# Editing a helical minibinder against bacterial archease

An aspartate on a helix of bacterial archease sat at the center of the site studied here, with a phenylalanine and a threonine beside it and a lysine on a nearby strand. A 65-residue minibinder was edited against this surface. All structures and outcomes described here came from computation, and none was measured in an experiment.

Target sequence: MATARPRYEPLEHTAEAGIIARGATLAEAFANAAEGMYALQLELDGIEEREEREVALEGESPEALLIDWLLELIFLTDTEGLVFRRFLVEELSETRLRARAWGERFDPERHQAHNVGVKAVTRHLLEIGREDGGYRVQVLFDI

Starting binder sequence: HITEQDQLLFILLIQADRLIDGKANGDEKAYRRYRRAIEEILDSGEVKEENAWFREMFYEMLKQV

This is the structural model for those sequences.
């Protein structure tokens, strides 16, 4: 064993944006996927946890729940101007997800945006699987 | 300084883009959600009189999608 694996990392690609996220549980991998999605778009260190949003979803599979989890966060950003930096997936089964996210309204004077905006989540190269006693998820975004 | 009205108009433009994409892609859920979100802002009175032409533009867009 060399080094601890990161909770998330950019998915290597030519023109598309995506992430690989990991966790000891699938719920942790989902939370880390959300953190990775925002880390692509802006520096997380400058985001204060002033607002909390709850997300509750029902779906037909863990893959559908992963997509809908990330899409719900995108929807909150698009409609309320919120950016999130901390995530907790409290419940995750084959058909249900319950989670919370913390952040604040985006402030161009305090926050440092990257040159990437996530518009949606694709099913292209979507993966959920086991890895070294934990979980790995892979997702690509429309930008 | 970016005003609260500027920020409001900016998120409306983002939502309009998502609405149009949802319609074009046949994503009924996205279409309904973004349409409702836009309508709520337009109906709320949050878009001030100085930006009434933006409000009217969004209402016209909603008629066509």
């Amino acid at each position: 064993m060399a080094t601890a694996r990161p909770r998330y990392e950019p998915l290597e690609h030519t023109a598309e944006a995506g992430i690989i996220a990991r966790g000891a549980t699938l719920a942790e991998a989902f939370a880390n996927a959300a953190e990775g999605m925002y880390a692509l778009q802006l520096e997380l260190d400058g985001i204060e946890e002033r607002e909390e949003r709850e997300v509750a979803l029902e779906g037909e599979s863990p893959e559908a729940l992963l997509i809908d989890w990330l899409l719900e966060l995108i929807f909150l950003t698009d409609t309320e101007g919120l950016v999130f930096r901390r995530f907790l997936v409290e419940e995750l089964s084959e058909t249900r997800l319950r989670a919370r996210a913390w952040g604040e309204r985006f402030d161009p004077e305090r926050h440092q945006a990257h040159n990437v905006g996530v518009k949606a989540v694709t099913r292209h190269l979507l993966e959920i699987g086991r890895e070294d006693g934990g979980y790995r998820v892979q997702v690509l975004f429309d930008i | 300084h970016i005003t609260e009205q500027d920020q409001l108009l900016f998120i409306l433009l983002i939502q309009a883009d998502r609405l149009i994409d949802g319609k074009a892609n046949g994503d009924e859920k996205a279409y309904r959600r973004y349409r409702r979100a836009i309508e709520e802002i337009l109906d709320s009175g949050e878009v001030k009189e100085e930006n009434a032409w933006f409000r009217e533009m969004f209402y016209e867009m909603l008629k066509q999608v």

That aspartate, the target's D78, was surrounded by I14, Q15 and R18 from the binder's first helix and Y34 from its second. Nearby, binder R33 paired with target E72, while binder D17 and D21 paired with target K119. Each variant was made from, and compared with, the best design so far, called the parent sequence.

## I14V

I14V, in the first helix, left predicted affinity about where it was. Valine is one carbon smaller than isoleucine but still rested against target D78, which may explain the tolerance. Binder H1 also gained a hydrogen bond to target E109, without evident benefit. The edit was not kept.

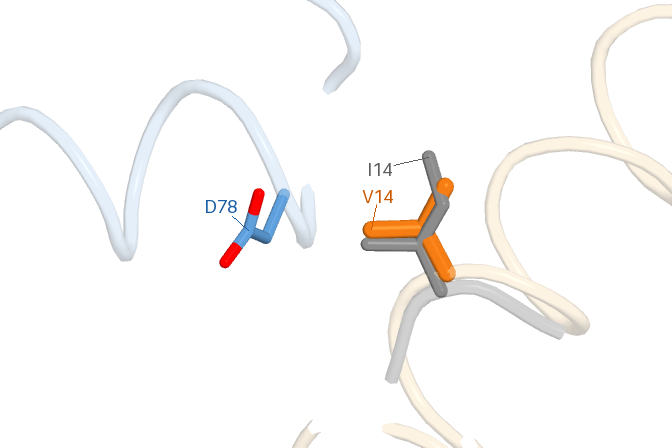
I14V beside target D78, with the old side chain in gray, the new one in orange and the target in blue. Only one of the repeated predictions is pictured each time, with dashes for its possible hydrogen bonds; a bond that most other predictions lack is treated as absent in the text.

## Q15Y

With Q15Y, predicted binding was far weaker. This first-helix glutamine had hydrogen-bonded to the backbone of target D78 and lain against both D78 and T79. The variant could not be placed reliably on the target, so its contacts were unknown, though a rigid aromatic ring may have been too bulky here. Glutamine stayed.

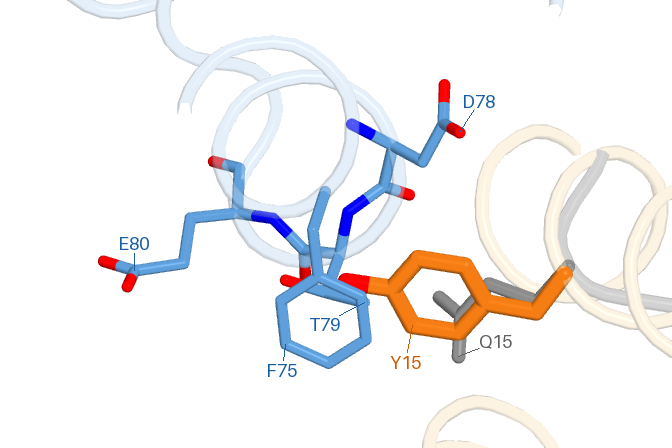
Q15Y laid onto the earlier design's pose, near target F75, D78, T79 and E80.

## A37L

A37L, in the second helix, was computed to be highly unfavorable and was discarded. Alanine's methyl group had sat against target T79, and with leucine no dependable binding arrangement emerged. An alanine that already touches its partner often leaves little room for a branched replacement, so crowding was a plausible cause.

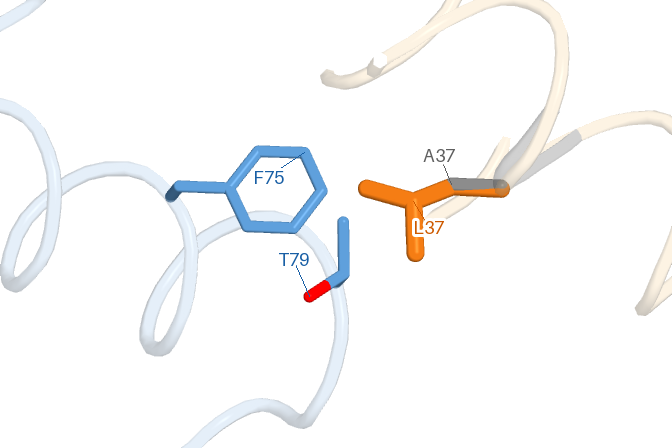
A37L superimposed on the earlier design's pose, with target F75 and T79.

## Q15M

Predicted affinity held roughly steady with Q15M. Methionine gave up the backbone hydrogen bond and the packing at target D78 but still met target T79, as binder I11 now did too. Set beside Q15Y, this suggested that a slim, flexible shape mattered more than the hydrogen bond. The parent sequence was unchanged.

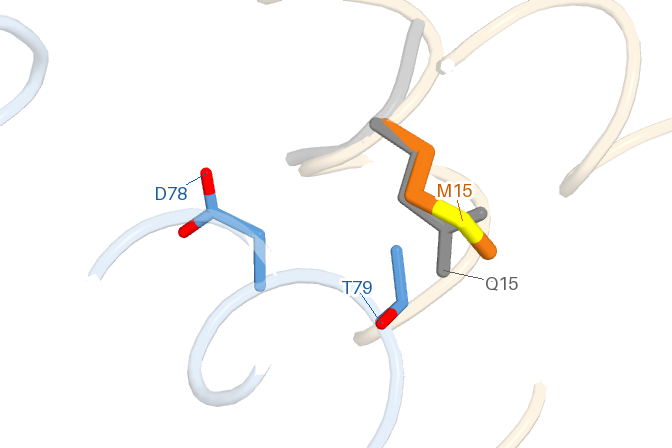
Q15M beside target D78 and T79.

## Q7M

Predicted affinity rose with Q7M. Near the start of the first helix, glutamine had only grazed target R105, whereas methionine settled against target P108. Proline's ring offers a nonpolar surface that suits methionine, and this may have contributed. A hydrogen bond from binder H1 to target E109 also appeared, although the same bond had brought no gain with I14V. This variant became the parent sequence.

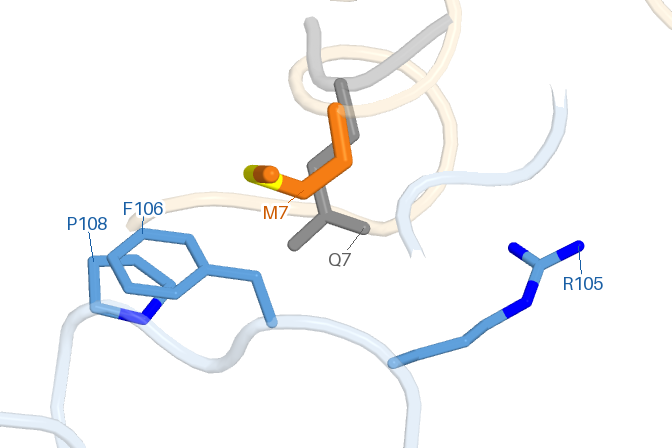
Q7M with target R105, F106 and P108.

## D6E

D6E made little difference to predicted binding and was not adopted. Neither acidic side chain at this first-helix position made lasting contact with the target. Binder H1 lost its bond to target E109, and binder M7 left target P108. Since those losses had no clear cost, the two contacts were at best a partial explanation of the gain from Q7M.

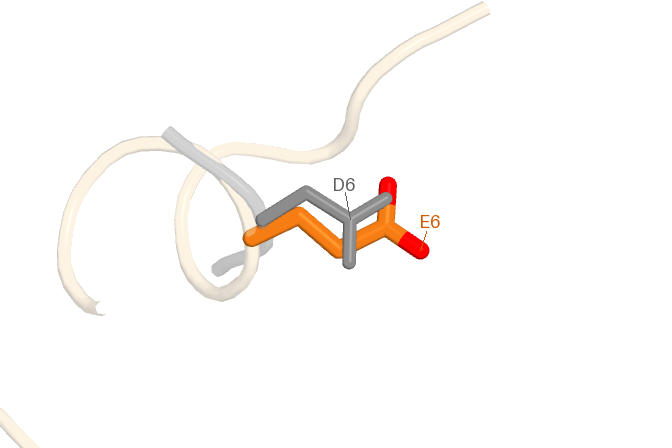
D6E, with no target residue close enough to be drawn.

## D6E + I11L + L13F + E28G

Predicted binding was stronger with D6E + I11L + L13F + E28G. In the first helix, I11 had skimmed the target from D78 to G81, while leucine made firmer contact with G81. Glycine has no side chain, so a suitably shaped nonpolar group can approach its backbone closely. Binder positions 6 and 13, and position 28 in the second helix, had no persistent target contact before or after.

Elsewhere, binder E4 gained a salt bridge to target R105, while binder M7 lost target P108 and binder Y34 and A37 lost target T79. The leucine and the new bridge were plausible contributors, but no single edit could be credited. All four were carried into the new parent sequence.

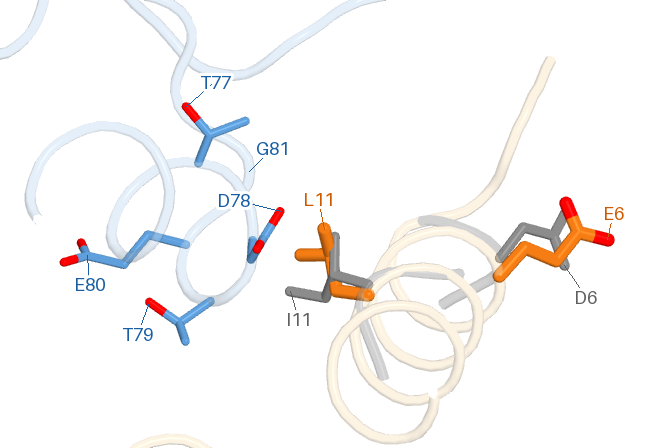
I11L and D6E, with target T77, D78, T79, E80 and G81.

## Q15S + D17W + D21Y + R33K

Predicted affinity fell steeply with Q15S + D17W + D21Y + R33K. In the first helix, serine hardly reached target D78 and T79, and tryptophan replaced a salt bridge to target K119 with simple packing. Binder D21 had by now only brushed K119, and tyrosine there found a hydrogen bond to target D142. In the second helix, lysine preserved arginine's contacts with target E72 and F75.

Binder R18 also gained hydrogen bonds to the backbone of target V118 and K119, and binder L11 reached target E80. The losses at positions 15 and 17 may have outweighed these additions, a reminder that new contacts need not mean a better design. The variant was dropped.

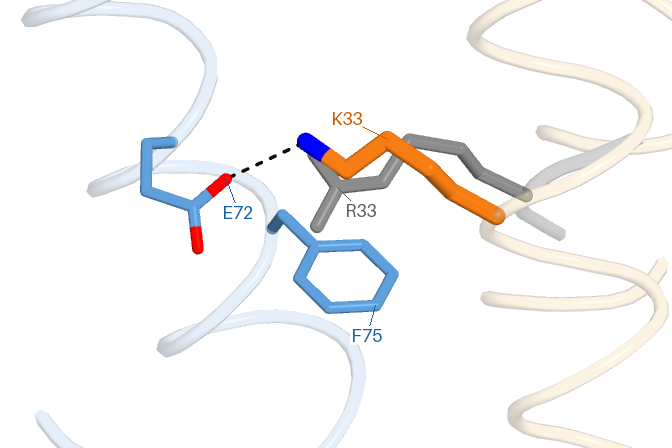
R33K beside target E72 and F75.

## I2L + I14L + R18Y + A37S

The combination I2L + I14L + R18Y + A37S was computed to be strongly unfavorable. In the binder's opening loop, L2 lost isoleucine's contact with target P108. Binder L14 still met target D78, and binder Y18 lay against target D78 and K119 but could not reproduce arginine's salt bridge. Serine at position 37 touched target T79, where the parent sequence's alanine had touched F75.

Binder Y34 also shifted its packing from target D78 to T79, and binder E4 lost target R105. Removing the positive charge beside D78 was a reasonable suspect, though it was not isolated. None of the edits was kept.

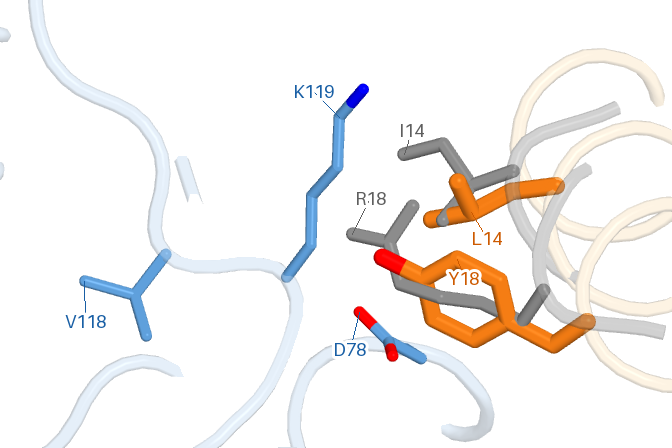
R18Y and I14L with target D78, V118 and K119.

## E6D

Restoring the original aspartate with E6D was computed to be about neutral. Neither residue engaged the target steadily. Together with the lone D6E variant, this suggested that the earlier four-edit gain had come from among I11L, L13F and E28G. The parent sequence retained E6.

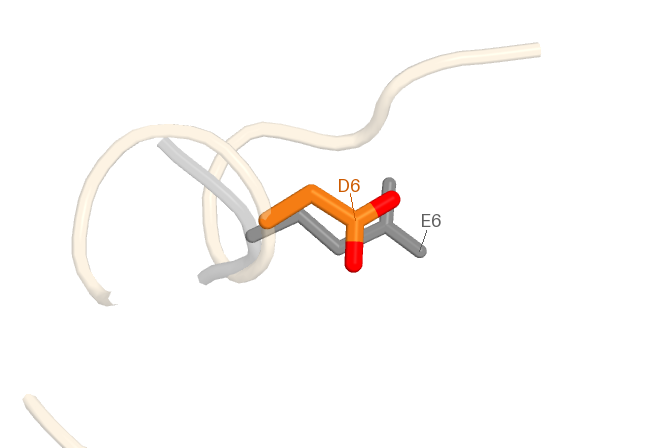
E6D, with no target residue near enough to show.

## I41M

I41M, in the second helix, produced no clear shift in predicted affinity. Isoleucine had made glancing contact with target T79, and methionine found no stable partner, consistent with a position at the fringe of the interface. The bond from binder H1 to target E109 disappeared, again at no apparent cost. Isoleucine stayed.

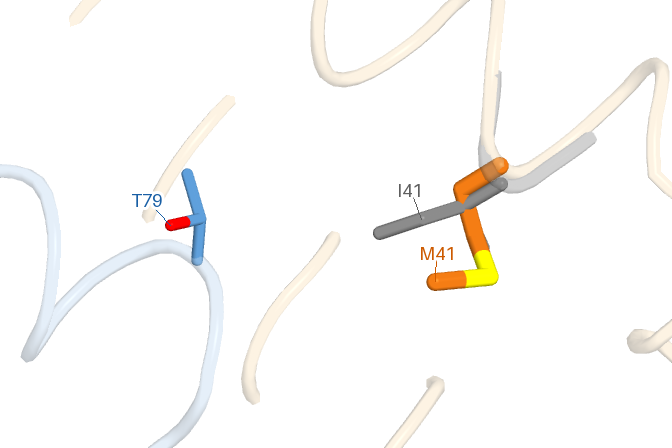
I41M near target T79.

## I2M + E4K + R33K + A37Q

Predicted affinity was much lower for I2M + E4K + R33K + A37Q, and the modelled complex was too uncertain to interpret. In the parent sequence, binder I2 had touched target P108, binder E4 and R33 had bridged to target R105 and E72, and binder R33 and A37 had met target F75. E4K put a positive charge where it could repel R105, and A37Q enlarged a position where leucine had already fared badly. Either might have contributed, and the set was rejected.

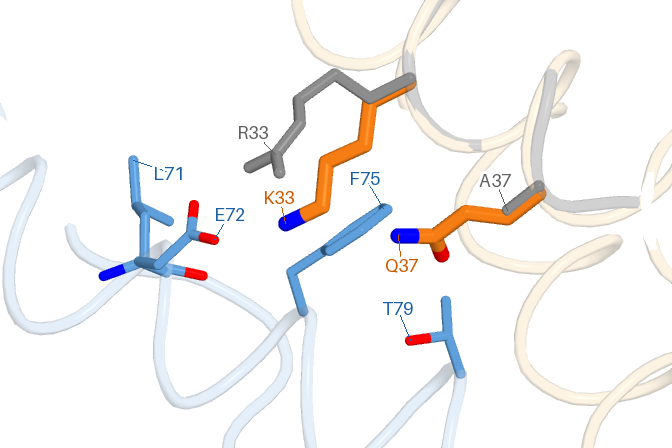
R33K and A37Q laid onto the earlier design's pose, with target L71, E72, F75 and T79.

## Y34K

Y34K made predicted binding far weaker. This second-helix tyrosine had rested against target F75 and D78 and hydrogen-bonded to D78. Lysine might seem a natural partner for an aspartate, yet the variant had no trustworthy placement on the target. A flexible, charged chain apparently could not substitute for a ring carrying a hydroxyl, and tyrosine was retained.

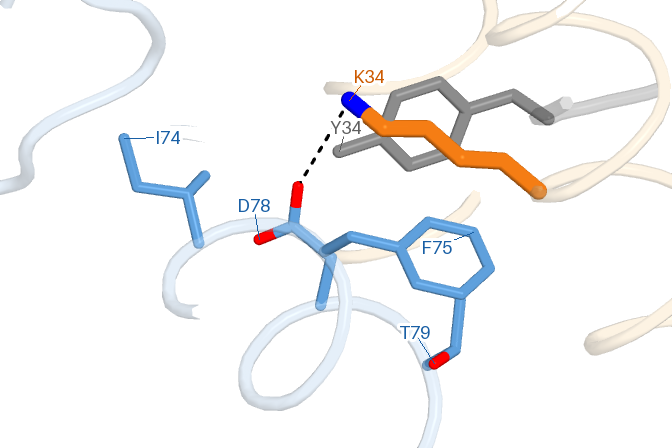
Y34K with target I74, F75, D78 and T79.

## L11F + K29E + R33K + Y34L

A large fall in predicted affinity followed L11F + K29E + R33K + Y34L. Binder L11 had sat against target G81, and K29, in the second helix, had formed a salt bridge with target D68. Binder R33 and Y34 had both met target F75 while bonding to E72 and D78, respectively. The variant gave no reliable complex. Added bulk at position 11, charge reversal at 29 and loss of the tyrosine were all possible causes. The parent sequence stood.

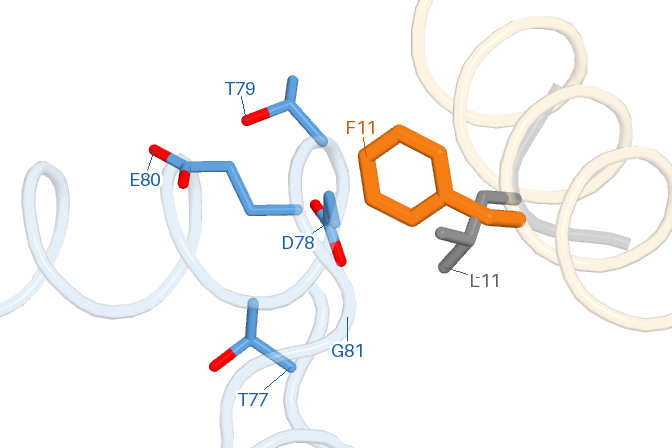
L11F superimposed on the earlier design's pose, beside target T77 through G81.

## Y34F

Y34F was computed to be very unfavorable and was set aside. Phenylalanine retained the ring that had met target F75 and D78, lacking only the hydroxyl, yet the binder's position on the target became uncertain. So small a change pointed to tyrosine's hydrogen bond with D78 as an important anchor, a reading that also fit the lysine and leucine variants.

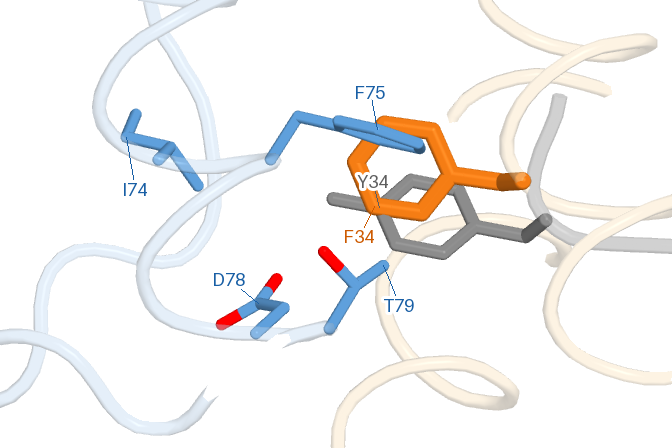
Y34F with target I74, F75, D78 and T79.

## Q15M in the updated parent sequence

Q15M once more left predicted binding essentially unchanged. Methionine lost glutamine's contacts with target D78 and stayed against T79, while binder L11 picked up target E80 and binder Y34 regained T79. Extra packing may have offset the missing hydrogen bond. The contrast with Y34F suggested that hydrogen bonds to the same target residue can differ greatly in value. Glutamine remained.

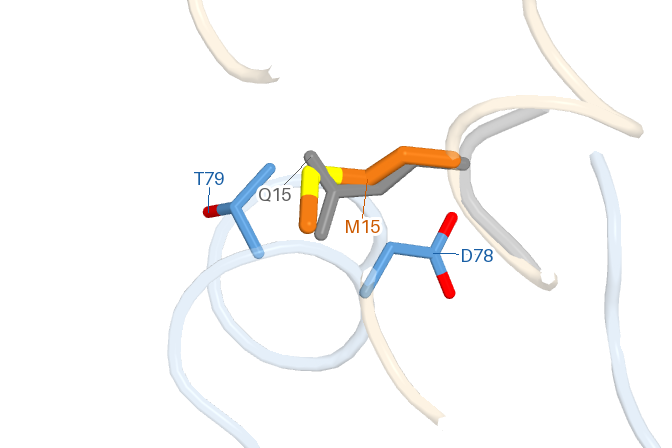
Q15M next to target D78 and T79.

## D21Q

Predicted affinity scarcely moved with D21Q, in the first helix. The aspartate had bridged to target K119 in the starting design but was only marginally in touch with it in the parent sequence, and glutamine made no lasting contact. Binder D17 already paired with that lysine, which probably made this charge dispensable. The edit was not carried forward.

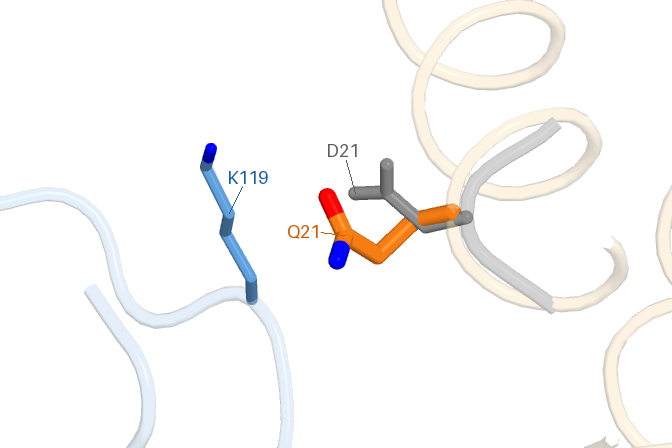
D21Q near target K119.

## R18K

With R18K, predicted binding was comparable to that of the parent sequence. Lysine kept the salt bridge to target D78 and the contact with target K119, giving up arginine's packing against D78 and adding a hydrogen bond to the K119 backbone. Binder M7 also returned to target P108. Positive charge seemed to be the main requirement here, consistent with the poor showing of the variant containing R18Y. Arginine stayed.

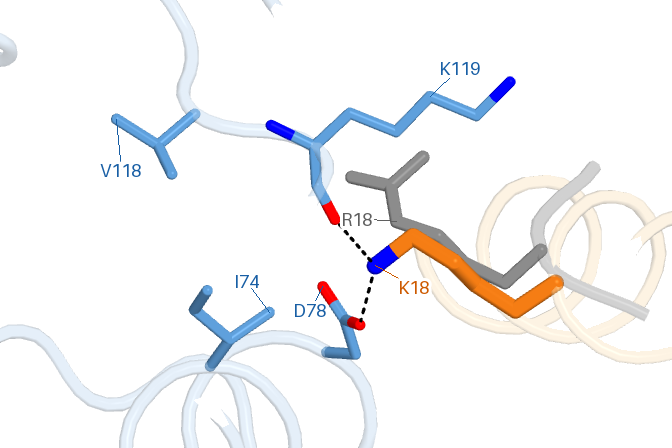
R18K with target I74, D78, V118 and K119.

## H1F + Q15Y + R18Y + R33T

Predicted binding was much weaker with H1F + Q15Y + R18Y + R33T, and no credible bound arrangement was found. The edits removed the side chains that had hydrogen-bonded to target E109 and the D78 backbone, along with those that had formed salt bridges to target D78 and E72. Q15Y alone had been very damaging in the starting design and might have sufficed, so the other edits could not be judged individually. The variant was discarded.

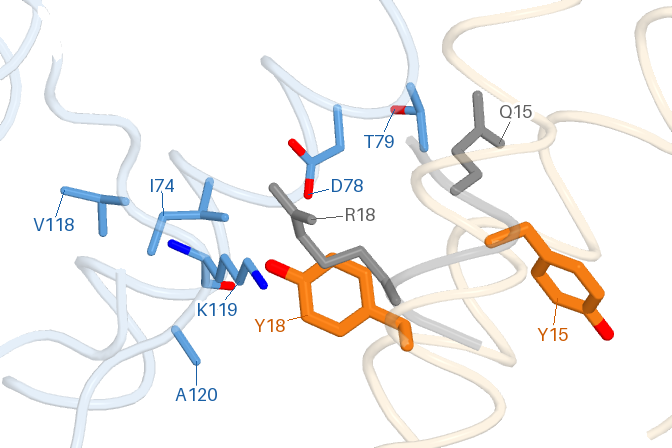
R18Y and Q15Y laid onto the earlier design's pose, with target I74, D78, T79, V118, K119 and A120.

## The final design: D6E + Q7M + I11L + L13F + E28G

The best design overall combined Q7M with D6E + I11L + L13F + E28G. Its predicted affinity was far higher than that of the starting design, and its interface was modelled with confidence.

Final binder sequence: HITEQEMLLFLLFIQADRLIDGKANGDGKAYRRYRRAIEEILDSGEVKEENAWFREMFYEMLKQV

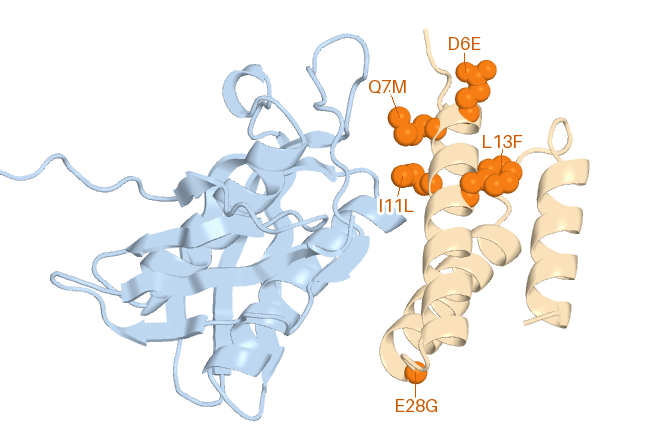
The whole final complex, with the target in pale blue, the binder in pale orange and side chains that differ from the start as orange spheres.

## What this target wanted from a binder

The predictions favored preserving the cluster around target D78 and F75. This meant tyrosine, with its hydroxyl, at binder position 34, arginine or lysine at 18, a slim glutamine or methionine at 15, isoleucine or valine at 14, and a small alanine at 37.

Around that core, the favored design matched the target's charges, pairing binder E4, D17, K29 and R33 with target R105, K119, D68 and E72, respectively, although none of these pairs was tested alone. Binder H1 and I2 reached the target loop at E109 and P108. The predicted gains came outside the core, from methionine at position 7 and from a group of edits that included leucine at 11. The single edits at positions 6, 21 and 41 mattered little.

The predictions disfavored replacing binder Y34, placing an aromatic ring at 15 or enlarging 37. With less certainty, because those edits came in groups, they also argued against removing the charges at 17 and 18 or reversing those at 4 and 29.